Mutational analysis of a minibinder against a DJ-1/PfpI family protein

The starting design was a helical minibinder of 75 residues that rested its second and third helices against a DJ-1/PfpI family protein from Microbacteriaceae. All structures were predicted, and effects on binding were judged by a model's scoring of the interface rather than by measurement.

Target sequence: MQATILLFDRFTALEAVGAHDALAGTPKMDVTFIAERVGPIRDDTRRLQLTADAALSEFPHPDIVVFPGGPGAQQHLVNGTVHQWLRAADCRAQWMLAIGSGSTVLAAAGLLRGVSVSATDTTGRLLREHGARPATQAVVIDGKYGTAADGADAGVLIRNVLHRRFHPPHHPIERNYT

Starting design: PMEAFRRLSPRDQERVAAMARVLLRQAARAGPDSNMLPAIAEFLPRVIAEYRRARERRRARGEDDDDDDDDRRRR

Predicted complex (target, then binder):
Amino acid sequence: MQATILLFDRFTALEAVGAHDALAGTPKMDVTFIAERVGPIRDDTRRLQLTADAALSEFPHPDIVVFPGGPGAQQHLVNGTVHQWLRAADCRAQWMLAIGSGSTVLAAAGLLRGVSVSATDTTGRLLREHGARPATQAVVIDGKYGTAADGADAGVLIRNVLHRRFHPPHHPIERNYT
Amino acid sequence: PMEAFRRLSPRDQERVAAMARVLLRQAARAGPDSNMLPAIAEFLPRVIAEYRRARERRRARGEDDDDDDDDRRRR
Repeated sequence: MQATILLFDRFTALEAVGAHDALAGTPKMDVTFIAERVGPIRDDTRRLQLTADAALSEFPHPDIVVFPGGPGAQQHLVNGTVHQWLRAADCRAQWMLAIGSGSTVLAAAGLLRGVSVSATDTTGRLLREHGARPATQAVVIDGKYGTAADGADAGVLIRNVLHRRFHPPHHPIERNYT
Repeated sequence: PMEAFRRLSPRDQERVAAMARVLLRQAARAGPDSNMLPAIAEFLPRVIAEYRRARERRRARGEDDDDDDDDRRRR
């Protein structure tokens, strides 16, 4: 199973590494940091960097997309390469996940219309403007879309998603167990 | 900072340690000129604080974290 975590200039490091920690603990999970360009991407403090090992074009159909937030998310609220990639990835991805303000980029790309989304203190209005339904829970899953309020909740979101993937709900009557 | 780390649940301590290992591997890839080691040292207290705030929010909503009942790890 292939998971991608998208990095962009001025991302929030906790949200990216928190997602990586939760995914990397899963057997047979290939986790890749990706970005518009291969190479170092600086975080919101500009003192940390994570290396994007691949460009967006190298992963057109990941199984899991994780979009962290950060001040740099503002650069991706307008249509561009990131929006085009998100829309294409959404066609085949099993899970589209966003953390913190990262949900505003998915919303701006048109992916969250009518979708319930975990809102932060600063994201609710923008989410509504793009047709999303802001919610107060720290973790929200609606269809294949999952959102967490911040980096410390990213692990809860991802572990819930992975649990559903490997332990799908069953109809009680179908198993005929006692 | 060590005091705050020791107050985290055992599970949250493991999460912080795992994230520190990710960052240390990234520092090795970036090389010494990146100056990442001091930045990681400044970053980890922020992570600990975020995990404590997230636990507080869960408890305020009645989402008790029973995994934190390991007495061998409490102060």

Binder residues M19, V22 and L23 of helix 2 gathered around target V17, while F43 and V47 of helix 3 covered target L14. Beside this hydrophobic centre, binder Q26, A30 and M36 lay along the target strand from Q49 to T51. Salt bridges ringed the site, joining binder R15, R29 and E42 to target D21, D53 and R47, respectively, and binder R57 to target D150 and D153.

The first design combined Q26H, P38K, I40M and R46L, and scored far below the starting design. Binder Q26 had leaned on target L50 and hydrogen-bonded to the backbone of T51, whereas the other three residues only grazed the target. Histidine may have been unable to keep that bond, but no reliable pose was obtained and the cause remained unresolved.

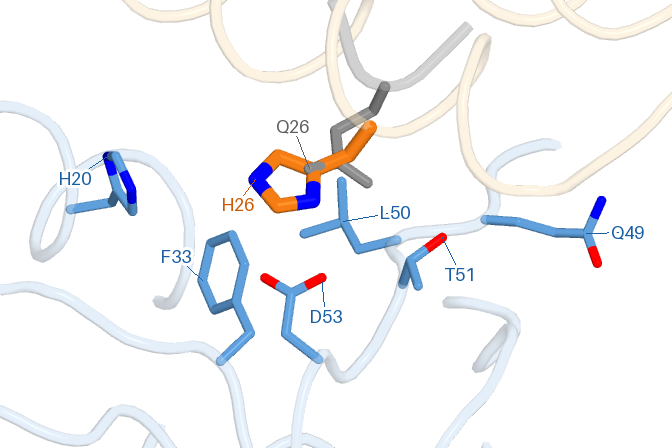
Q26H near target L50 and T51, with the old side chain in gray, the new one in orange and target residues in blue. Throughout, dashed lines are the polar contacts of just the one model drawn; a bond that most other predictions lack is treated as absent in the text.

V22I scored above the starting design and became the current lead. In helix 2, valine had contacted only target V17, while isoleucine also reached H20 and D21. The extra methylene group probably filled spare room along the target helix.

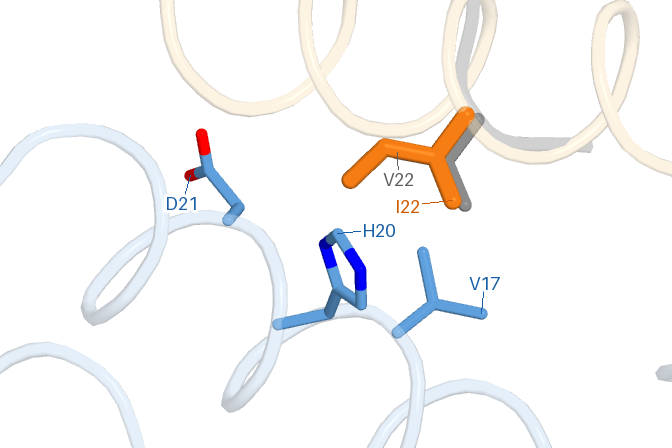
V22I beside target V17, H20 and D21.

A design carrying M19Y, S34P, M36V and E50Q scored far below the current lead. It altered three established contacts at once: binder M19 with target L14, V17 and G18, binder M36 with target Q49, and binder E50 with target L14. The binder's loop residue S34 had been peripheral. The complex could not be modelled with confidence, so the new contacts were unknown.

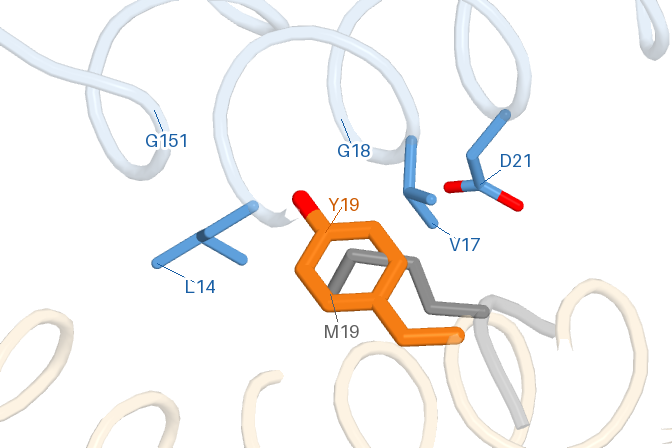
M19Y with target L14, V17 and G18.

R57S scored about level with the current lead and was not adopted. Serine gave up the salt bridge from helix 3 to target D150 and formed nothing lasting in its place, suggesting that this ion pair contributed little.

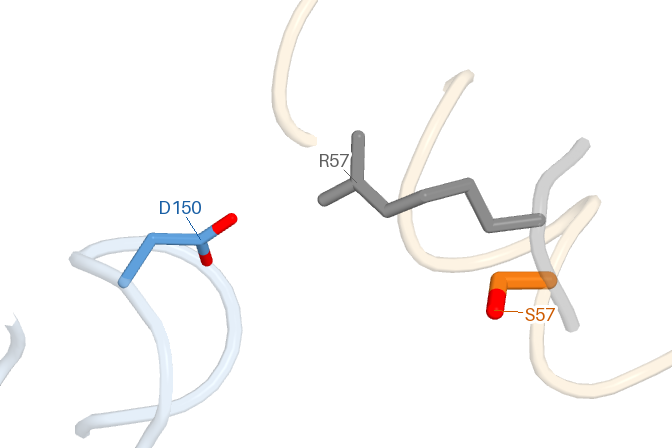
R57S and target D150.

D66E, in helix 4, also scored on a par with the current lead, which was retained. Neither the aspartate nor the longer glutamate engaged the target consistently.

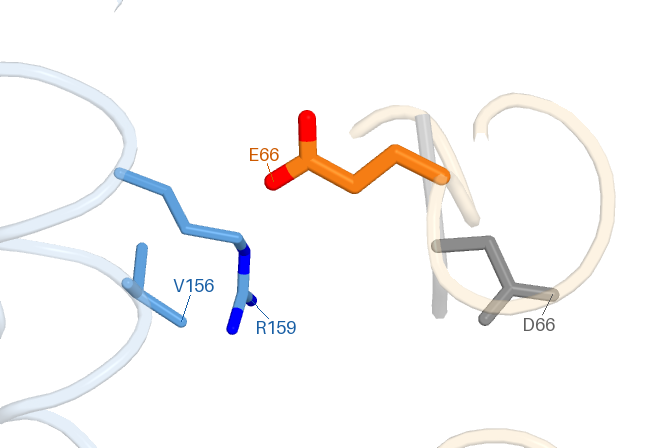
D66E with target V156 and R159.

On its own, M19Y scored far below the current lead. Tyrosine kept methionine's contacts with target L14, V17 and G18 and added hydrogen bonds to the backbone of L14 and G18, yet binder R15 lost its salt bridge to target D21. The rigid ring may have been too bulky for this closely fitting part of helix 2. This mutation could also have accounted for the earlier loss in combination.

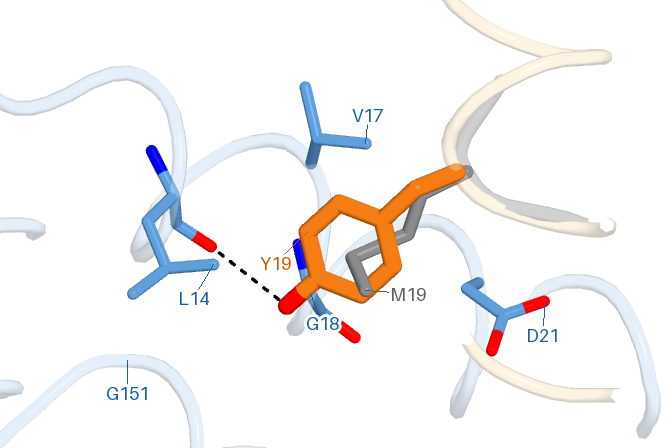
M19Y among target L14, V17, G18 and D21.

Together, R29Q, A30S, R46K and E50D scored far below the current lead. In helix 2, glutamine at position 29 lost the salt bridge to target D53 and most of the contact with T51, although serine at 30 gained a hydrogen bond to target Q49. In helix 3, position 46 lost a faint contact with target T45, and position 50 stayed against L14. Removal of binder R29 was a plausible cause, but was not tested separately.

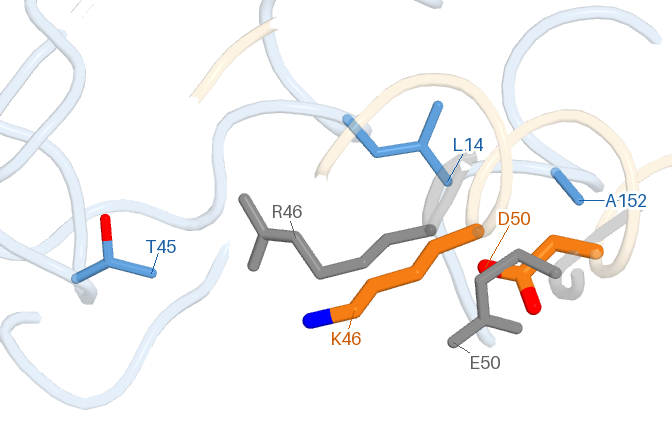
E50D and R46K with target L14, T45 and A152.

D69E scored much the same as the current lead and was set aside. This helix 4 position made no persistent contact with the target as either acid.

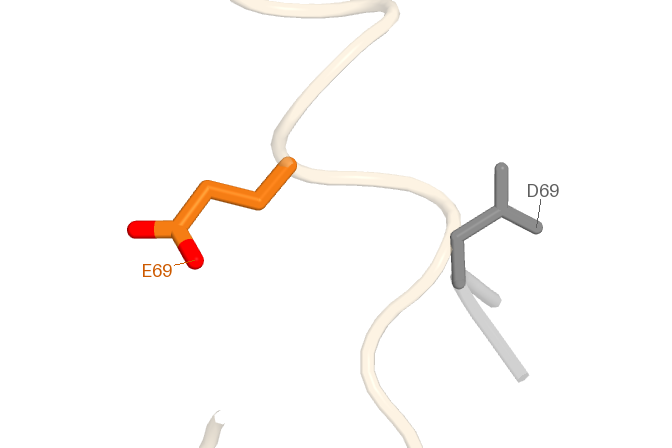
D69E, with the old binder superimposed on the new pose and no target residue near enough to draw.

With R58Q, the design again scored level, leaving the current lead in place. The helix 3 arginine had only brushed target D153, so little was apparently lost when glutamine fell out of contact.

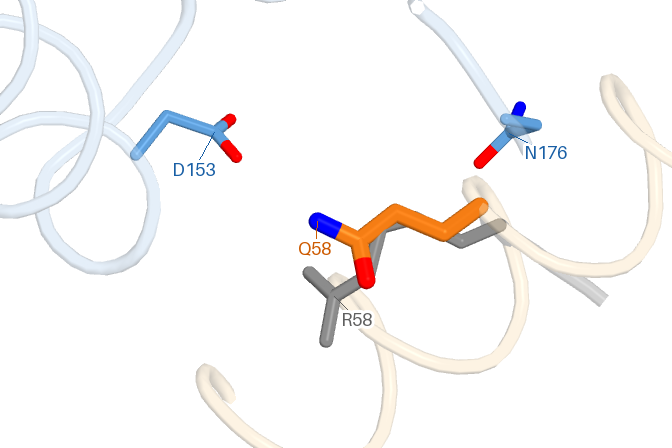
R58Q with target D153 and N176.

The combination of R29A, R46K, E50Q and R61Y scored far below the current lead. Alanine at binder position 29 abolished both the packing against target T51 and the salt bridge to D53. Glutamine at 50 still met target L14, while positions 46 and 61 lost marginal contacts with target T45 and A138. The result again pointed to R29, although both designs that removed it also changed R46 and E50.

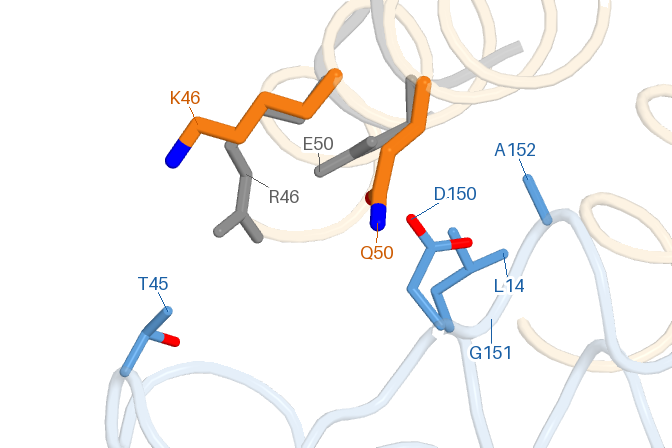
E50Q and R46K with target L14, T45 and D150.

M19L, D64P, D66E and D69E together scored above the current lead, and all four were carried forward with V22I. Leucine kept only target V17 of methionine's partners, and the loop proline made no regular target contact. Helix 4 now joined the interface, as binder E66 and E69 both paired with target R159 and E66 also lay against V156. Elsewhere, binder R15 moved from target D21 to G155, binder A18 and Y51 gained contacts with target D21 and L14, respectively, and binder L23 left V17. Since each glutamate had been neutral alone, their salt bridges may have depended on one another, on a stiffer loop or on repacking around the leucine.

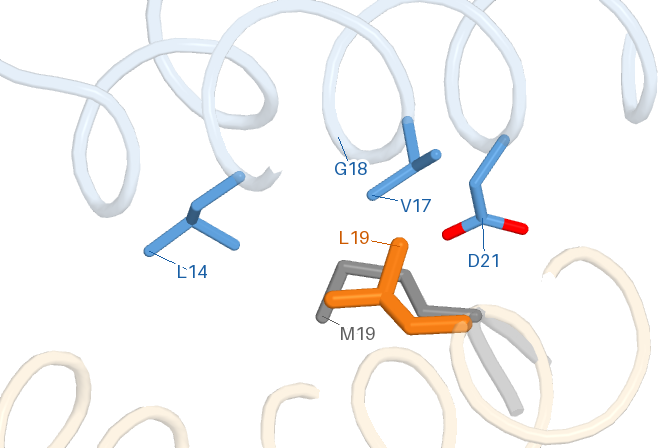
M19L with target L14, V17, G18 and D21.

A design with Q26W, R57F, D70W and R73Y scored far below the current lead. Tryptophan at 26 kept the hydrogen bond to the target T51 backbone and additionally reached F33. However, binder positions 57 and 70 lost salt bridges to target D150 and R159, position 73 lost a hydrogen bond to target H163, and the binder shifted. Large aromatic groups seemed poorly suited to these polar positions, though no single mutation could be blamed.

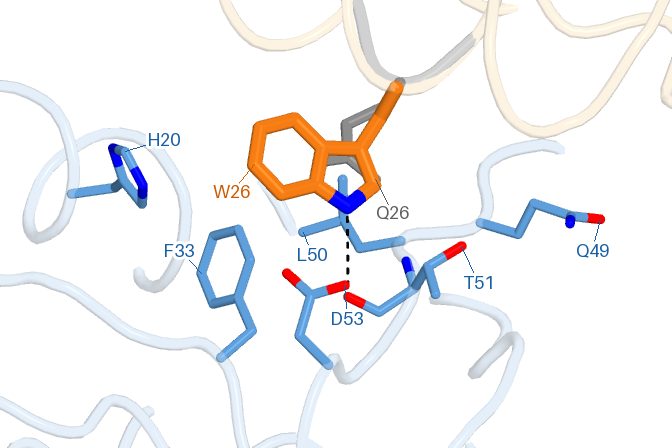
Q26W beside target F33, L50 and T51.

The single mutation M36Y, in helix 3, scored far below the current lead. Like methionine, tyrosine lay against target L48 and Q49, and it added a hydrogen bond to the Q49 backbone. Meanwhile, binder A30 and R58 lost contact with target Q49 and V156. As at position 19, replacing a flexible chain with a ring appeared to disturb the wider fit.

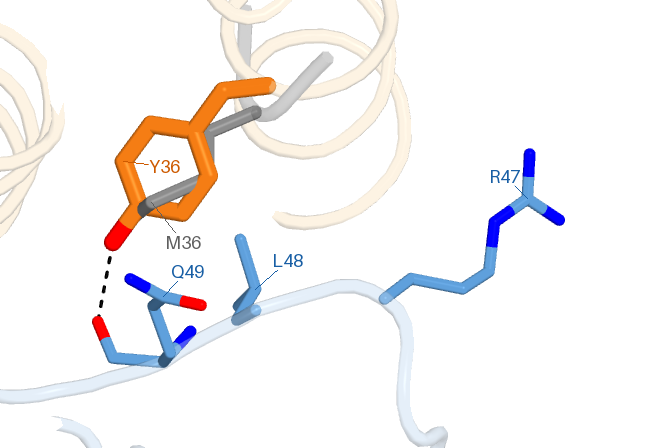
M36Y with target R47, L48 and Q49.

R61Y scored below the current lead. By this stage the helix 3 arginine donated a hydrogen bond to the backbone of target T136, whereas tyrosine found no stable partner. Binder R11 and R15 also lost contact with target R159 and G155, despite small gains elsewhere. Arginine's reach probably helped to tether the binder to this target loop.

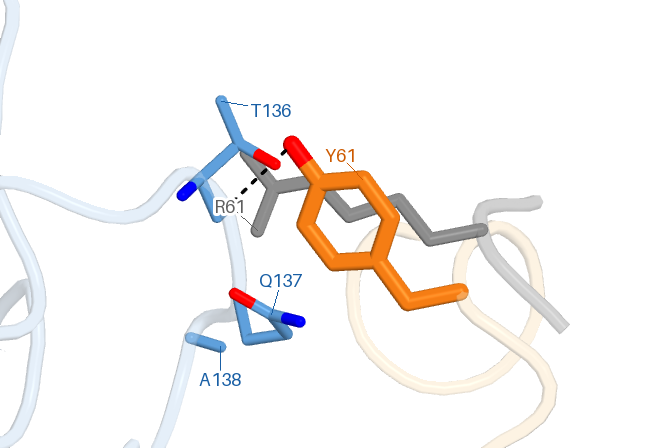
R61Y with target T136, Q137 and A138.

R57K scored about even with the current lead and was not kept. Lysine preserved the positive charge and the salt bridge to target D150, at a position that had already tolerated serine.

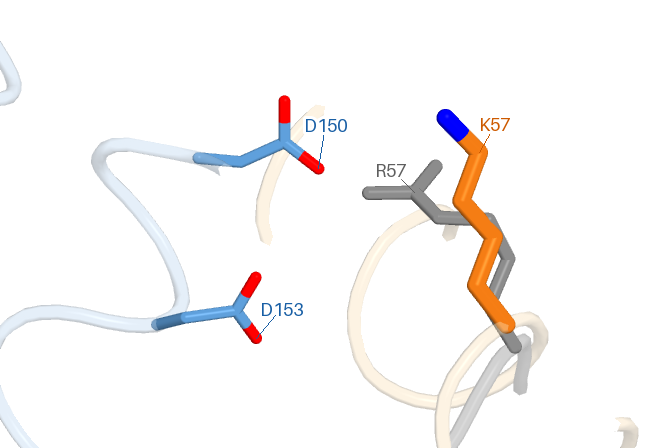
R57K with target D150 and D153.

A18G scored above the current lead and was incorporated into it. Removing the methyl group from helix 2 left only slight contact with target D21, and binder L23 regained its contact with V17. Although glycine usually destabilizes helices, here it may have let the helix settle more comfortably against the target.

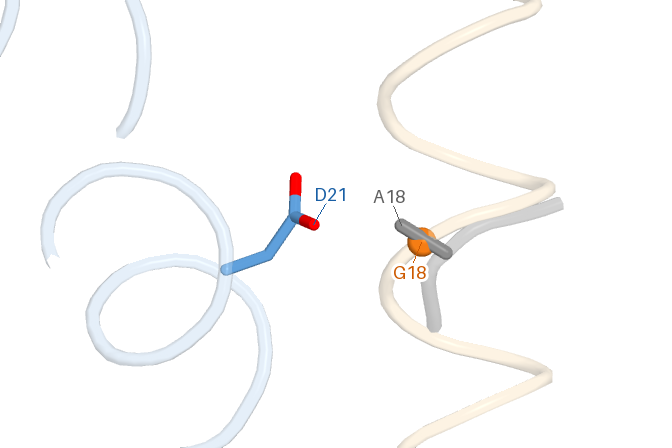
A18G beside target D21.

P38D scored roughly the same as the current lead and was not taken up. Proline and aspartate at this helix 3 position both merely skimmed target R47, and the added negative charge produced no salt bridge.

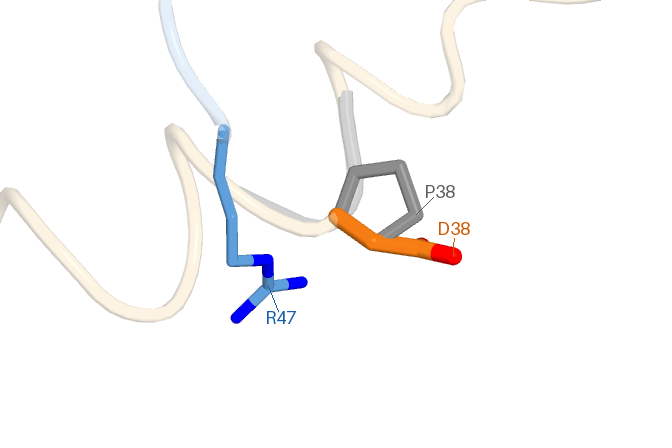
P38D near target R47.

The best design overall carried A18G, M19L, V22I, D64P, D66E and D69E. It scored far above the starting design, and its interface was predicted with confidence.

Final design: PMEAFRRLSPRDQERVAGLARILLRQAARAGPDSNMLPAIAEFLPRVIAEYRRARERRRARGEPDEDDEDDRRRR

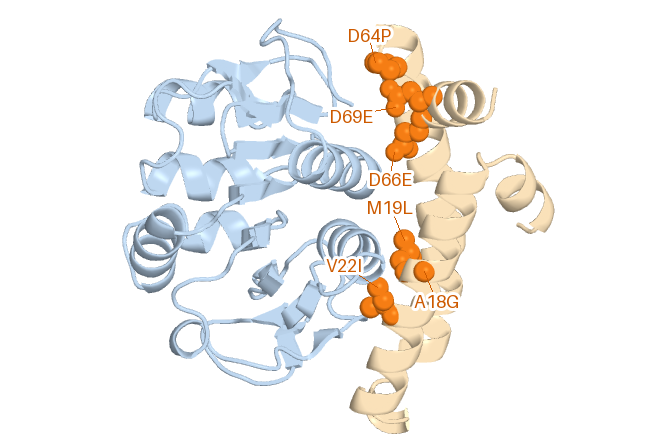
The final complex, with the target in pale blue, the binder in pale orange and side chains that differ from the start as orange spheres.

Overall, the predictions favored a closely fitted hydrophobic centre: aliphatic residues at binder positions 19, 22 and 23 around target V17, glycine at 18 opposite target D21, and binder F43, V47 and Y51 over target L14. Along the target strand they favored flexible methionine at 36 and, on evidence from combined mutations only, hydrogen-bonding glutamine at 26 and arginine at 29 facing target D53. On the other flank, the preferred arrangement placed arginine at 61 by the target T136 backbone and acids at 66, 69 and 70 around target R159. Binder positions 38 and 57 tolerated the single mutations tried. The changes to avoid were tyrosine at 19, 36 or 61 and wholesale aromatic replacement of the polar rim, since added contacts did not improve predicted binding when the surrounding fit was disturbed.